Client: What is the target, and where does the binder sit on it?

Consultant: It is a DUF1844 domain-containing protein from the Bacteroidota/Chlorobiota group, possibly just one domain of it. The site covers a helical surface near the N-terminus and a nearby loop. All structures and binding outcomes here come from computation, and none is a measurement.

Client: The target sequence is: MEKVNELFKSLVYSFHFQTMMNLGKIKNPVSDKIEKDLNAAEMSIDILEMLKTKTAGNLDESEVRFLDAVLTEVRMNYASEKSKPEEITDSGKEEEKNT

The starting design, a 94-residue minibinder, is: DLEKVIEKLKSEGFKEKEVKEPIDMVASFYEAGGDNYLLIYLMLKQFLNFIENAMRELEEKGETDSKTYRRLRIYKIASNFFIELAKEEIEASQ

The predicted pose of the binder on its target:
């Protein structure tokens, strides 16, 4: 059972990593560039939400805390990025500081 | 342990400046896993597989002299270093 629980957490973290790359918070290690894709980020968050729903009542306490911490972080960052005027080309500067 | 992985990469011919950001990314898996070394091991193995797949694509194209391939080698070396540390901790706790 220990390995199964840790496999679940590692799966959750893989979607965290993908989401953070797609939100422009982590560089893609292959391209060494910030590559935003808010649609892909939303899909990864939807998958994490689905995992929470489908596993309800079947996770141990540490799995619940790990999944909830990941969801909190990705939801917050998605909401922040969604509220920005985002455009196309990811040239390592999606965030703008124009007032 | 950061000093040890930096020294290992320097012994492979990498400069300290170019290894810091990749080491920080790989080390973030330890931060995410805390003292759950089985979790750290599993996360790092997944990341390493992603890195090795990217390296394999460049090898097939004959692009092993690229800056990208050099950077991927840093990720691979750092990942293997932390994977071995996690394995040692797993064995010690079992």
């Amino acid at each position: 059972m220990e390995k199964v629980n840790e496999l679940f957490k590692s799966l959750v973290y893989s979607f965290h990593f993908q989401t953070m790359m797609n939100l422009g918070k982590i560089k893609n290690p292959v391209s060494d560039k910030i590559e935003k894709d808010l649609n892909a980020a939303e899909m990864s968050i939807d998958i994490l939400e689905m995992l929470k729903t489908k596993t309800a009542g079947n996770l141990d306490e540490s799995e619940v805390r790990f999944l909830d911490a990941v969801l909190t972080e990705v939801r917050m960052n998605y909401a922040s990025e969604k509220s920005k005027p985002e455009e196309i080309t990811d040239s390592g500067k999606e965030e703008e500081k124009n007032t | 342990d950061l000093e040890k992985v930096i020294e290992k990469l320097k012994s492979e011919g990498f400069k300290e400046k170019e290894v810091k950001e990749p080491i920080d990314m790989v080390a973030s898996f330890y931060e995410a896993g805390g003292d759950n070394y089985l979790l750290i091991y599993l996360m790092l193995k997944q990341f390493l597989n992603f890195i090795e797949n990217a390296m394999r694509e460049l090898e097939e194209k004959g692009e092993t002299d690229s800056k990208t391939y050099r950077r991927l080698r840093i990720y691979k070396i750092a990942s293997n270093f932390f994977i071995e540390l996690a394995k040692e901790e797993i064995e010690a706790s079992q």

How do they meet?

Consultant: Binder helices 2 and 3 cover the target's helical surface, including Glu6, Ser10, Tyr13 and Phe17. Helices 3 and 4 cradle Pro29 and Val30 in the target's loop. This design is the current lead, and each trial builds on the lead and is compared with it.

Client: What does F29V + I51V + L72Y do?

Consultant: Computed binding goes down sharply, and no reliable pose emerges. In the lead, binder Phe29 lies against target Tyr13 and Phe17, while Ile51 and Leu72 meet target Pro29 and Val30, respectively. The smaller valines may leave gaps and tyrosine may crowd the loop, but these effects cannot be separated.

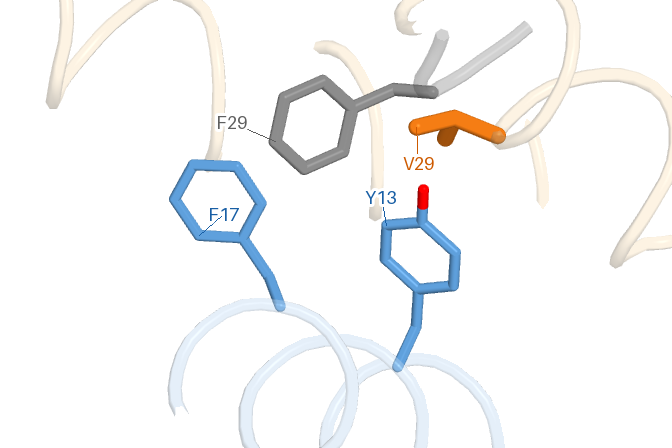
F29V beside target Tyr13 and Phe17, with the old side chain gray, the new one orange and target residues blue. In every panel, a dashed line is a polar contact in that particular model; only those that persist from model to model count as bonds in the text.

Client: How about M25W + F29M + L39F?

Consultant: The modelled interaction gets far weaker, with no dependable placement. Binder Met25 normally bridges target Phe17 and Pro29, and Leu39 nestles against target Lys9, Ser10 and Phe66. Rigid rings may fit these spots poorly, while methionine removes the aromatic ring at binder position 29.

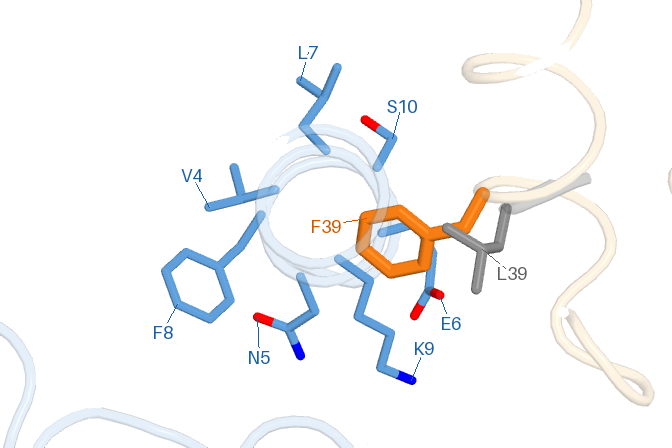
L39F, overlaid on the earlier pose, near target Glu6, Lys9 and Ser10.

Client: And L38F + L39F?

Consultant: This is predicted to be very harmful, and the pose becomes uncertain. Binder Leu38 rests on target Lys3 and Glu6, next to Leu39's patch. Both substitutions remain hydrophobic, so shape or bulk is the likelier problem.

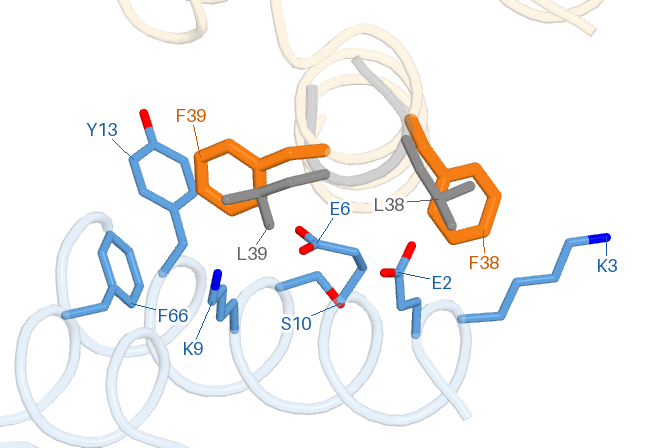
L38F and L39F with target Lys3, Glu6, Lys9, Ser10 and Phe66.

Client: What happens with F29L + L39V + Y75W?

Consultant: It is predicted to diminish binding greatly, leaving no trustworthy pose. Binder positions 29 and 39 shrink, possibly loosening their fit to the target's helices. Tyr75, which leans on target Pro29, grows bulkier. Any of these could contribute.

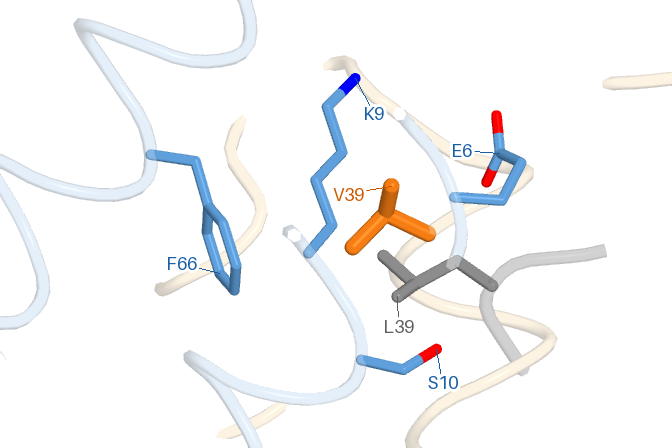
L39V with target Glu6, Lys9, Ser10 and Phe66.

Client: What about Q46P + E89K?

Consultant: Computed binding goes down. Binder Gln46 only grazes target Ser10 and Ser14, and proline makes no lasting contact. Position 89 stays off the interface either way. Proline lacks a backbone amide hydrogen and may distort helix 3, though the charge reversal could also matter.

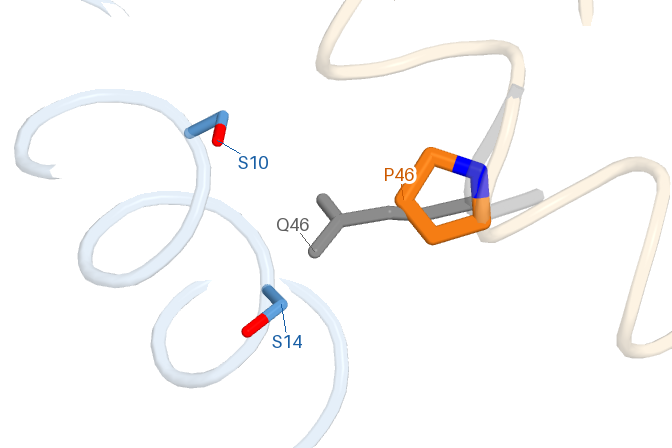
Q46P near target Ser10 and Ser14.

Client: How does L38Y + L42Y fare?

Consultant: The modelled interaction gets weaker. Binder Tyr38 keeps leucine's contact with target Glu6 but loses Lys3. Tyr42 touches target Glu6 and Leu7, as Leu42 does. The larger side chains thus reach no new partners, and their hydroxyls may be awkward to accommodate.

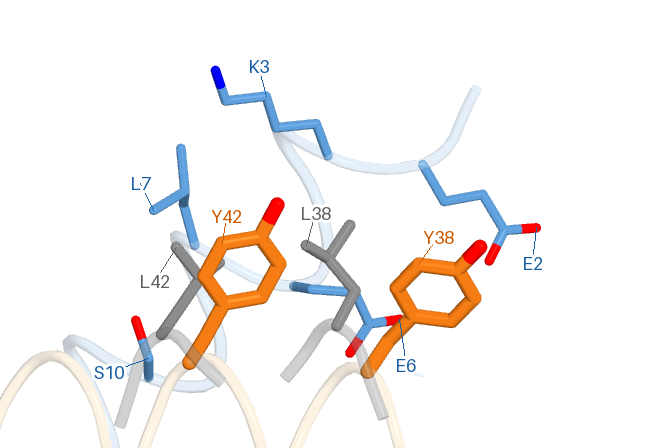
L38Y and L42Y with target Lys3, Glu6 and Leu7.

Client: And S28G + L38F + F50I?

Consultant: Computed binding goes down steeply, with no credible pose. Binder Ser28 merely brushes target Tyr13, but glycine may destabilize its helix. Isoleucine removes the Phe50 ring that covers target Pro29 and Val30, and position 38 again turns aromatic. No single cause is isolated.

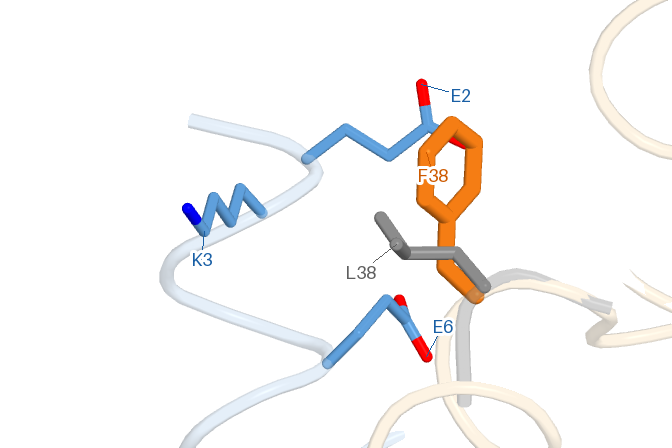
L38F, overlaid on the earlier pose, beside target Glu2, Lys3 and Glu6.

Client: What comes of A32L + L38Y + F50W?

Consultant: It is predicted to be harmful. Binder Leu32 adds target Phe66 to alanine's Tyr13 contact, and Tyr38 retains Lys3 and Glu6. Trp50 reaches target Phe17 and Met21 as well as Pro29 and Val30. However, binder Met25 and Phe29 lose target Phe17, and target Ser10 passes from binder Met43 to Leu42. The added bulk may displace useful packing.

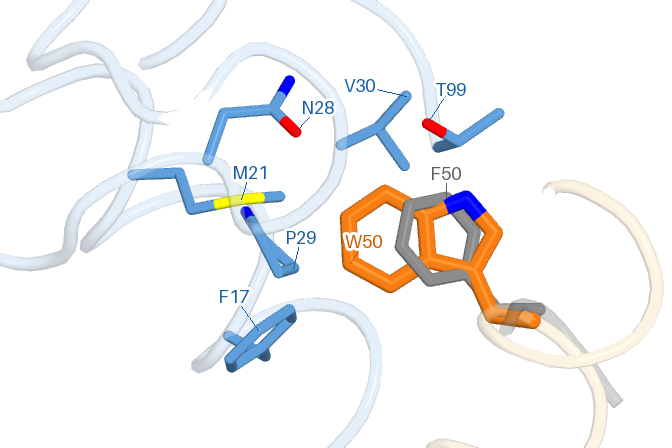
F50W with target Phe17, Met21, Pro29 and Val30.

Client: What about A32E + N36D + F50Y?

Consultant: These are predicted to diminish binding. Binder Glu32 still touches target Tyr13 but sits near the like-charged Glu73. Binder Asp36 trades asparagine's hydrogen bond to target Glu6 for a salt bridge with Lys9, while staying close to Glu6's negative charge. Tyr50 keeps its loop contacts and adds a hydrogen bond to target Asn28. Repulsion may outweigh the gains, and binder Leu38 also loses target Lys3.

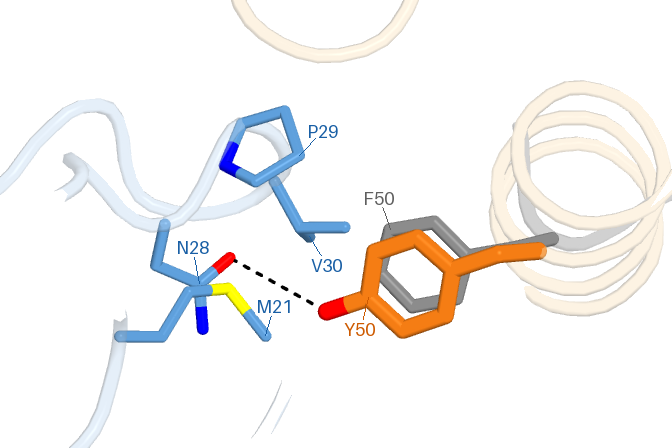
F50Y with target Asn28, Pro29 and Val30.

Client: How does E21Q + L72Q turn out?

Consultant: The modelled interaction gets much weaker, and its geometry is unreliable. Binder Glu21 forms a salt bridge with target Lys27, though it also lies near the like-charged Asp32. Neutral glutamine gives up that bridge, and Gln72 puts a polar group where leucine meets target Val30. Either could be costly.

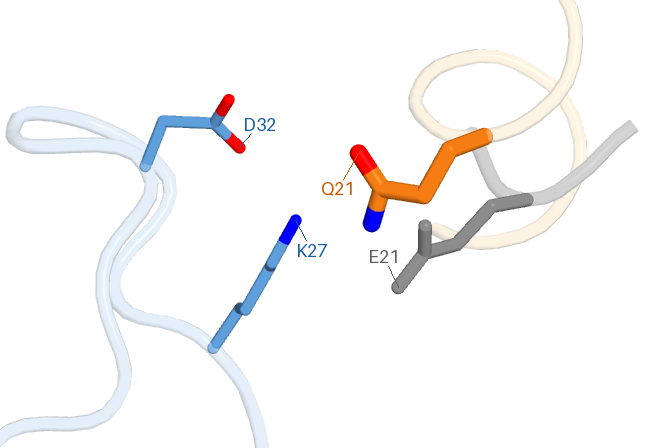
E21Q with target Lys27 and Asp32.

Client: And N36S + T68P?

Consultant: Computed binding goes up, and this becomes the current lead. Binder Ser36 preserves the hydrogen bond to target Glu6, while Pro68 touches target Val30 more lightly than threonine does. These contacts do not explain the gain. Local backbone preferences might, but neither substitution is tested alone.

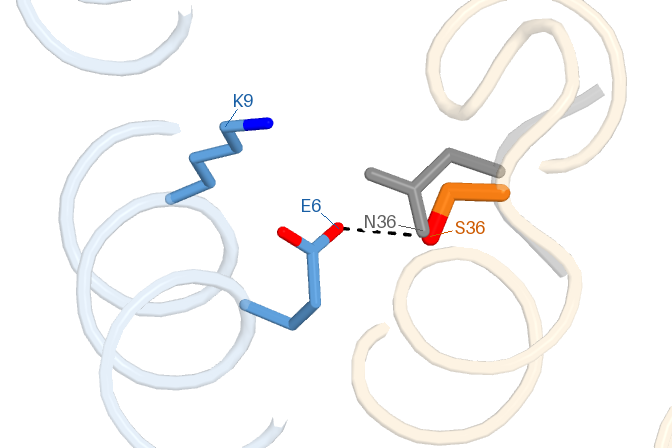
N36S with target Glu6 and Lys9.

Client: What does A32V + S36D + Y75G do?

Consultant: It is predicted to be severely harmful, and no convincing pose remains. Aspartate again replaces a hydrogen-bond donor facing target Glu6 with a negative charge. Glycine removes the binder ring against target Pro29, and valine may crowd target Tyr13 where alanine fits.

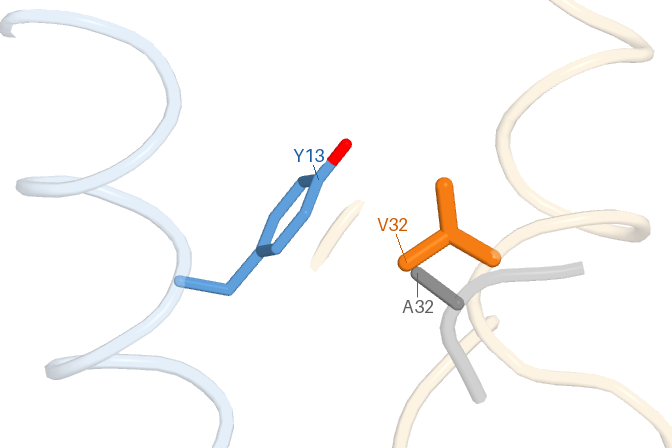
A32V beside target Tyr13.

Client: How about F29H + A32S + L39K?

Consultant: Computed binding goes down a long way. The binder shifts: His29 meets target Ile26 instead of Tyr13 and Phe17, Ser32 loses target Tyr13, and Lys39 leaves leucine's patch for that tyrosine. Binder Gln46 gains contacts, including a hydrogen bond to the target's Ser10 backbone, but Met25 loses its packing and Ser36 its hydrogen bond. Making these nonpolar positions polar probably undermines the original fit.

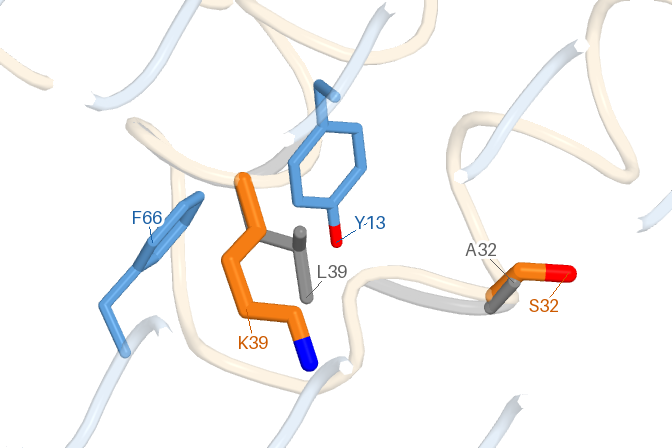
L39K and A32S near target Tyr13 and Phe66, with the old binder overlaid on the new pose.

Client: What about L42F + D65K?

Consultant: This is predicted to be harmless, with essentially no change, so the current lead stays. Binder Phe42 adds target Lys3 to leucine's contacts with Glu6 and Leu7, while position 65 has no lasting target contact before or after. There seems to be room for a ring at 42.

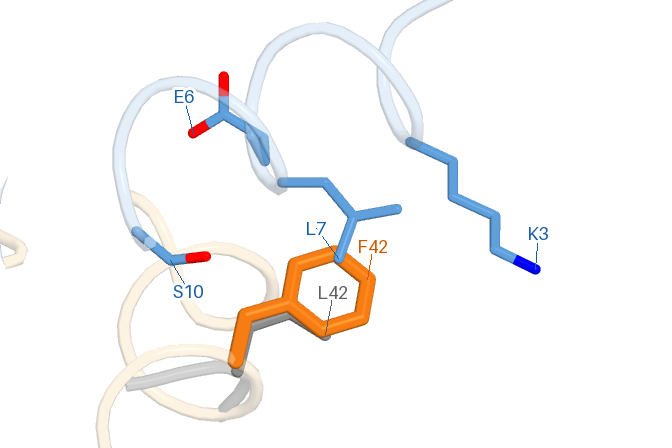
L42F with target Lys3, Glu6, Leu7 and Ser10.

Client: And D1S + L42F + M43I?

Consultant: The combination is predicted to boost binding and becomes the current lead. Binder Phe42 again reaches target Lys3, Ile43 keeps methionine's contacts with target Ser10 and Tyr13, and position 1 stays off the interface. Binder Phe47 loses target Phe17. Since L42F brings no gain alongside D65K, the less flexible isoleucine may matter, but D1S or a joint effect cannot be excluded.

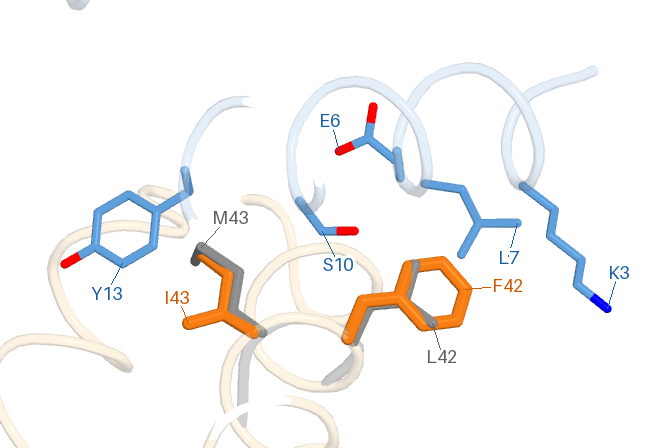
L42F and M43I with target Lys3, Glu6, Leu7, Ser10 and Tyr13.

Client: What happens with L38M + I43N + R71L?

Consultant: The modelled interaction gets far weaker, with no reliable arrangement. In the lead, binder Leu38 touches target Glu2, Lys3 and Glu6, and methionine may fit there less snugly. Asparagine makes the contact with target Ser10 and Tyr13 polar, and leucine cannot keep binder Arg71's salt bridge to target Asp32. All three are plausible liabilities.

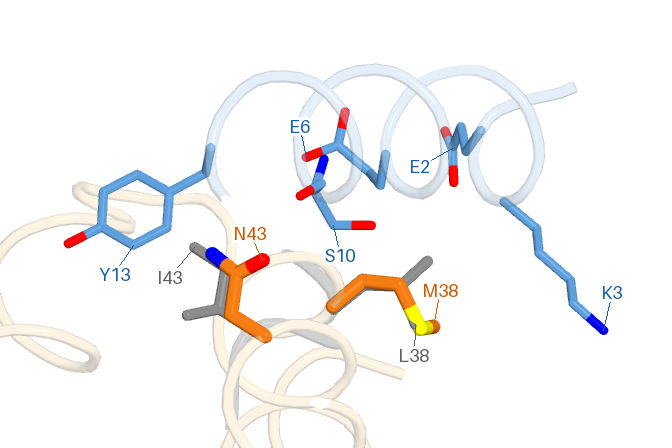
I43N and L38M, overlaid on the earlier pose, near target Lys3, Glu6, Ser10 and Tyr13.

Client: Which design is best overall?

Consultant: The one carrying D1S + N36S + L42F + M43I + T68P. Its predicted binding is far stronger than the starting design's, and its interface is modelled with confidence.

Its sequence is: SLEKVIEKLKSEGFKEKEVKEPIDMVASFYEAGGDSYLLIYFILKQFLNFIENAMRELEEKGETDSKPYRRLRIYKIASNFFIELAKEEIEASQ

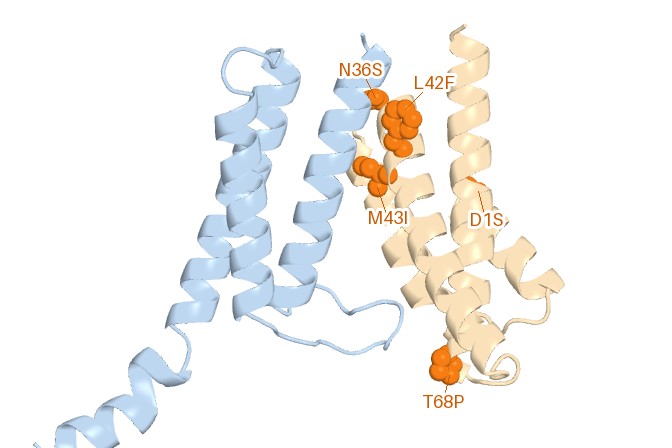
The final complex, with the target pale blue, the binder pale orange and side chains that differ from the start as orange spheres.

Client: So what does this target want from a binder?

Consultant: The predictions favor closely fitted nonpolar side chains across both patches. On the target's helices, that means binder Met25 and Phe29 against Phe17, a small Ala32 against Tyr13, and Leu38, Leu39, Phe42 and Ile43 along the stretch from Glu2 to Tyr13. Around target Pro29 and Val30, they favor binder Phe47, Phe50, Leu72 and Tyr75.

The favored polar partners are a neutral donor such as binder Ser36 for target Glu6, binder Gln46 for target Ser10, binder Glu21 for target Lys27, and binder Arg71 for target Asp32.

The predictions argue against rings at binder positions 38 and 39, acids at 32 and 36, polar replacements at the hydrophobic contacts, and proline at 46. Because the substitutions come in groups, these preferences are inferences, and extra contacts alone do not ensure stronger predicted binding.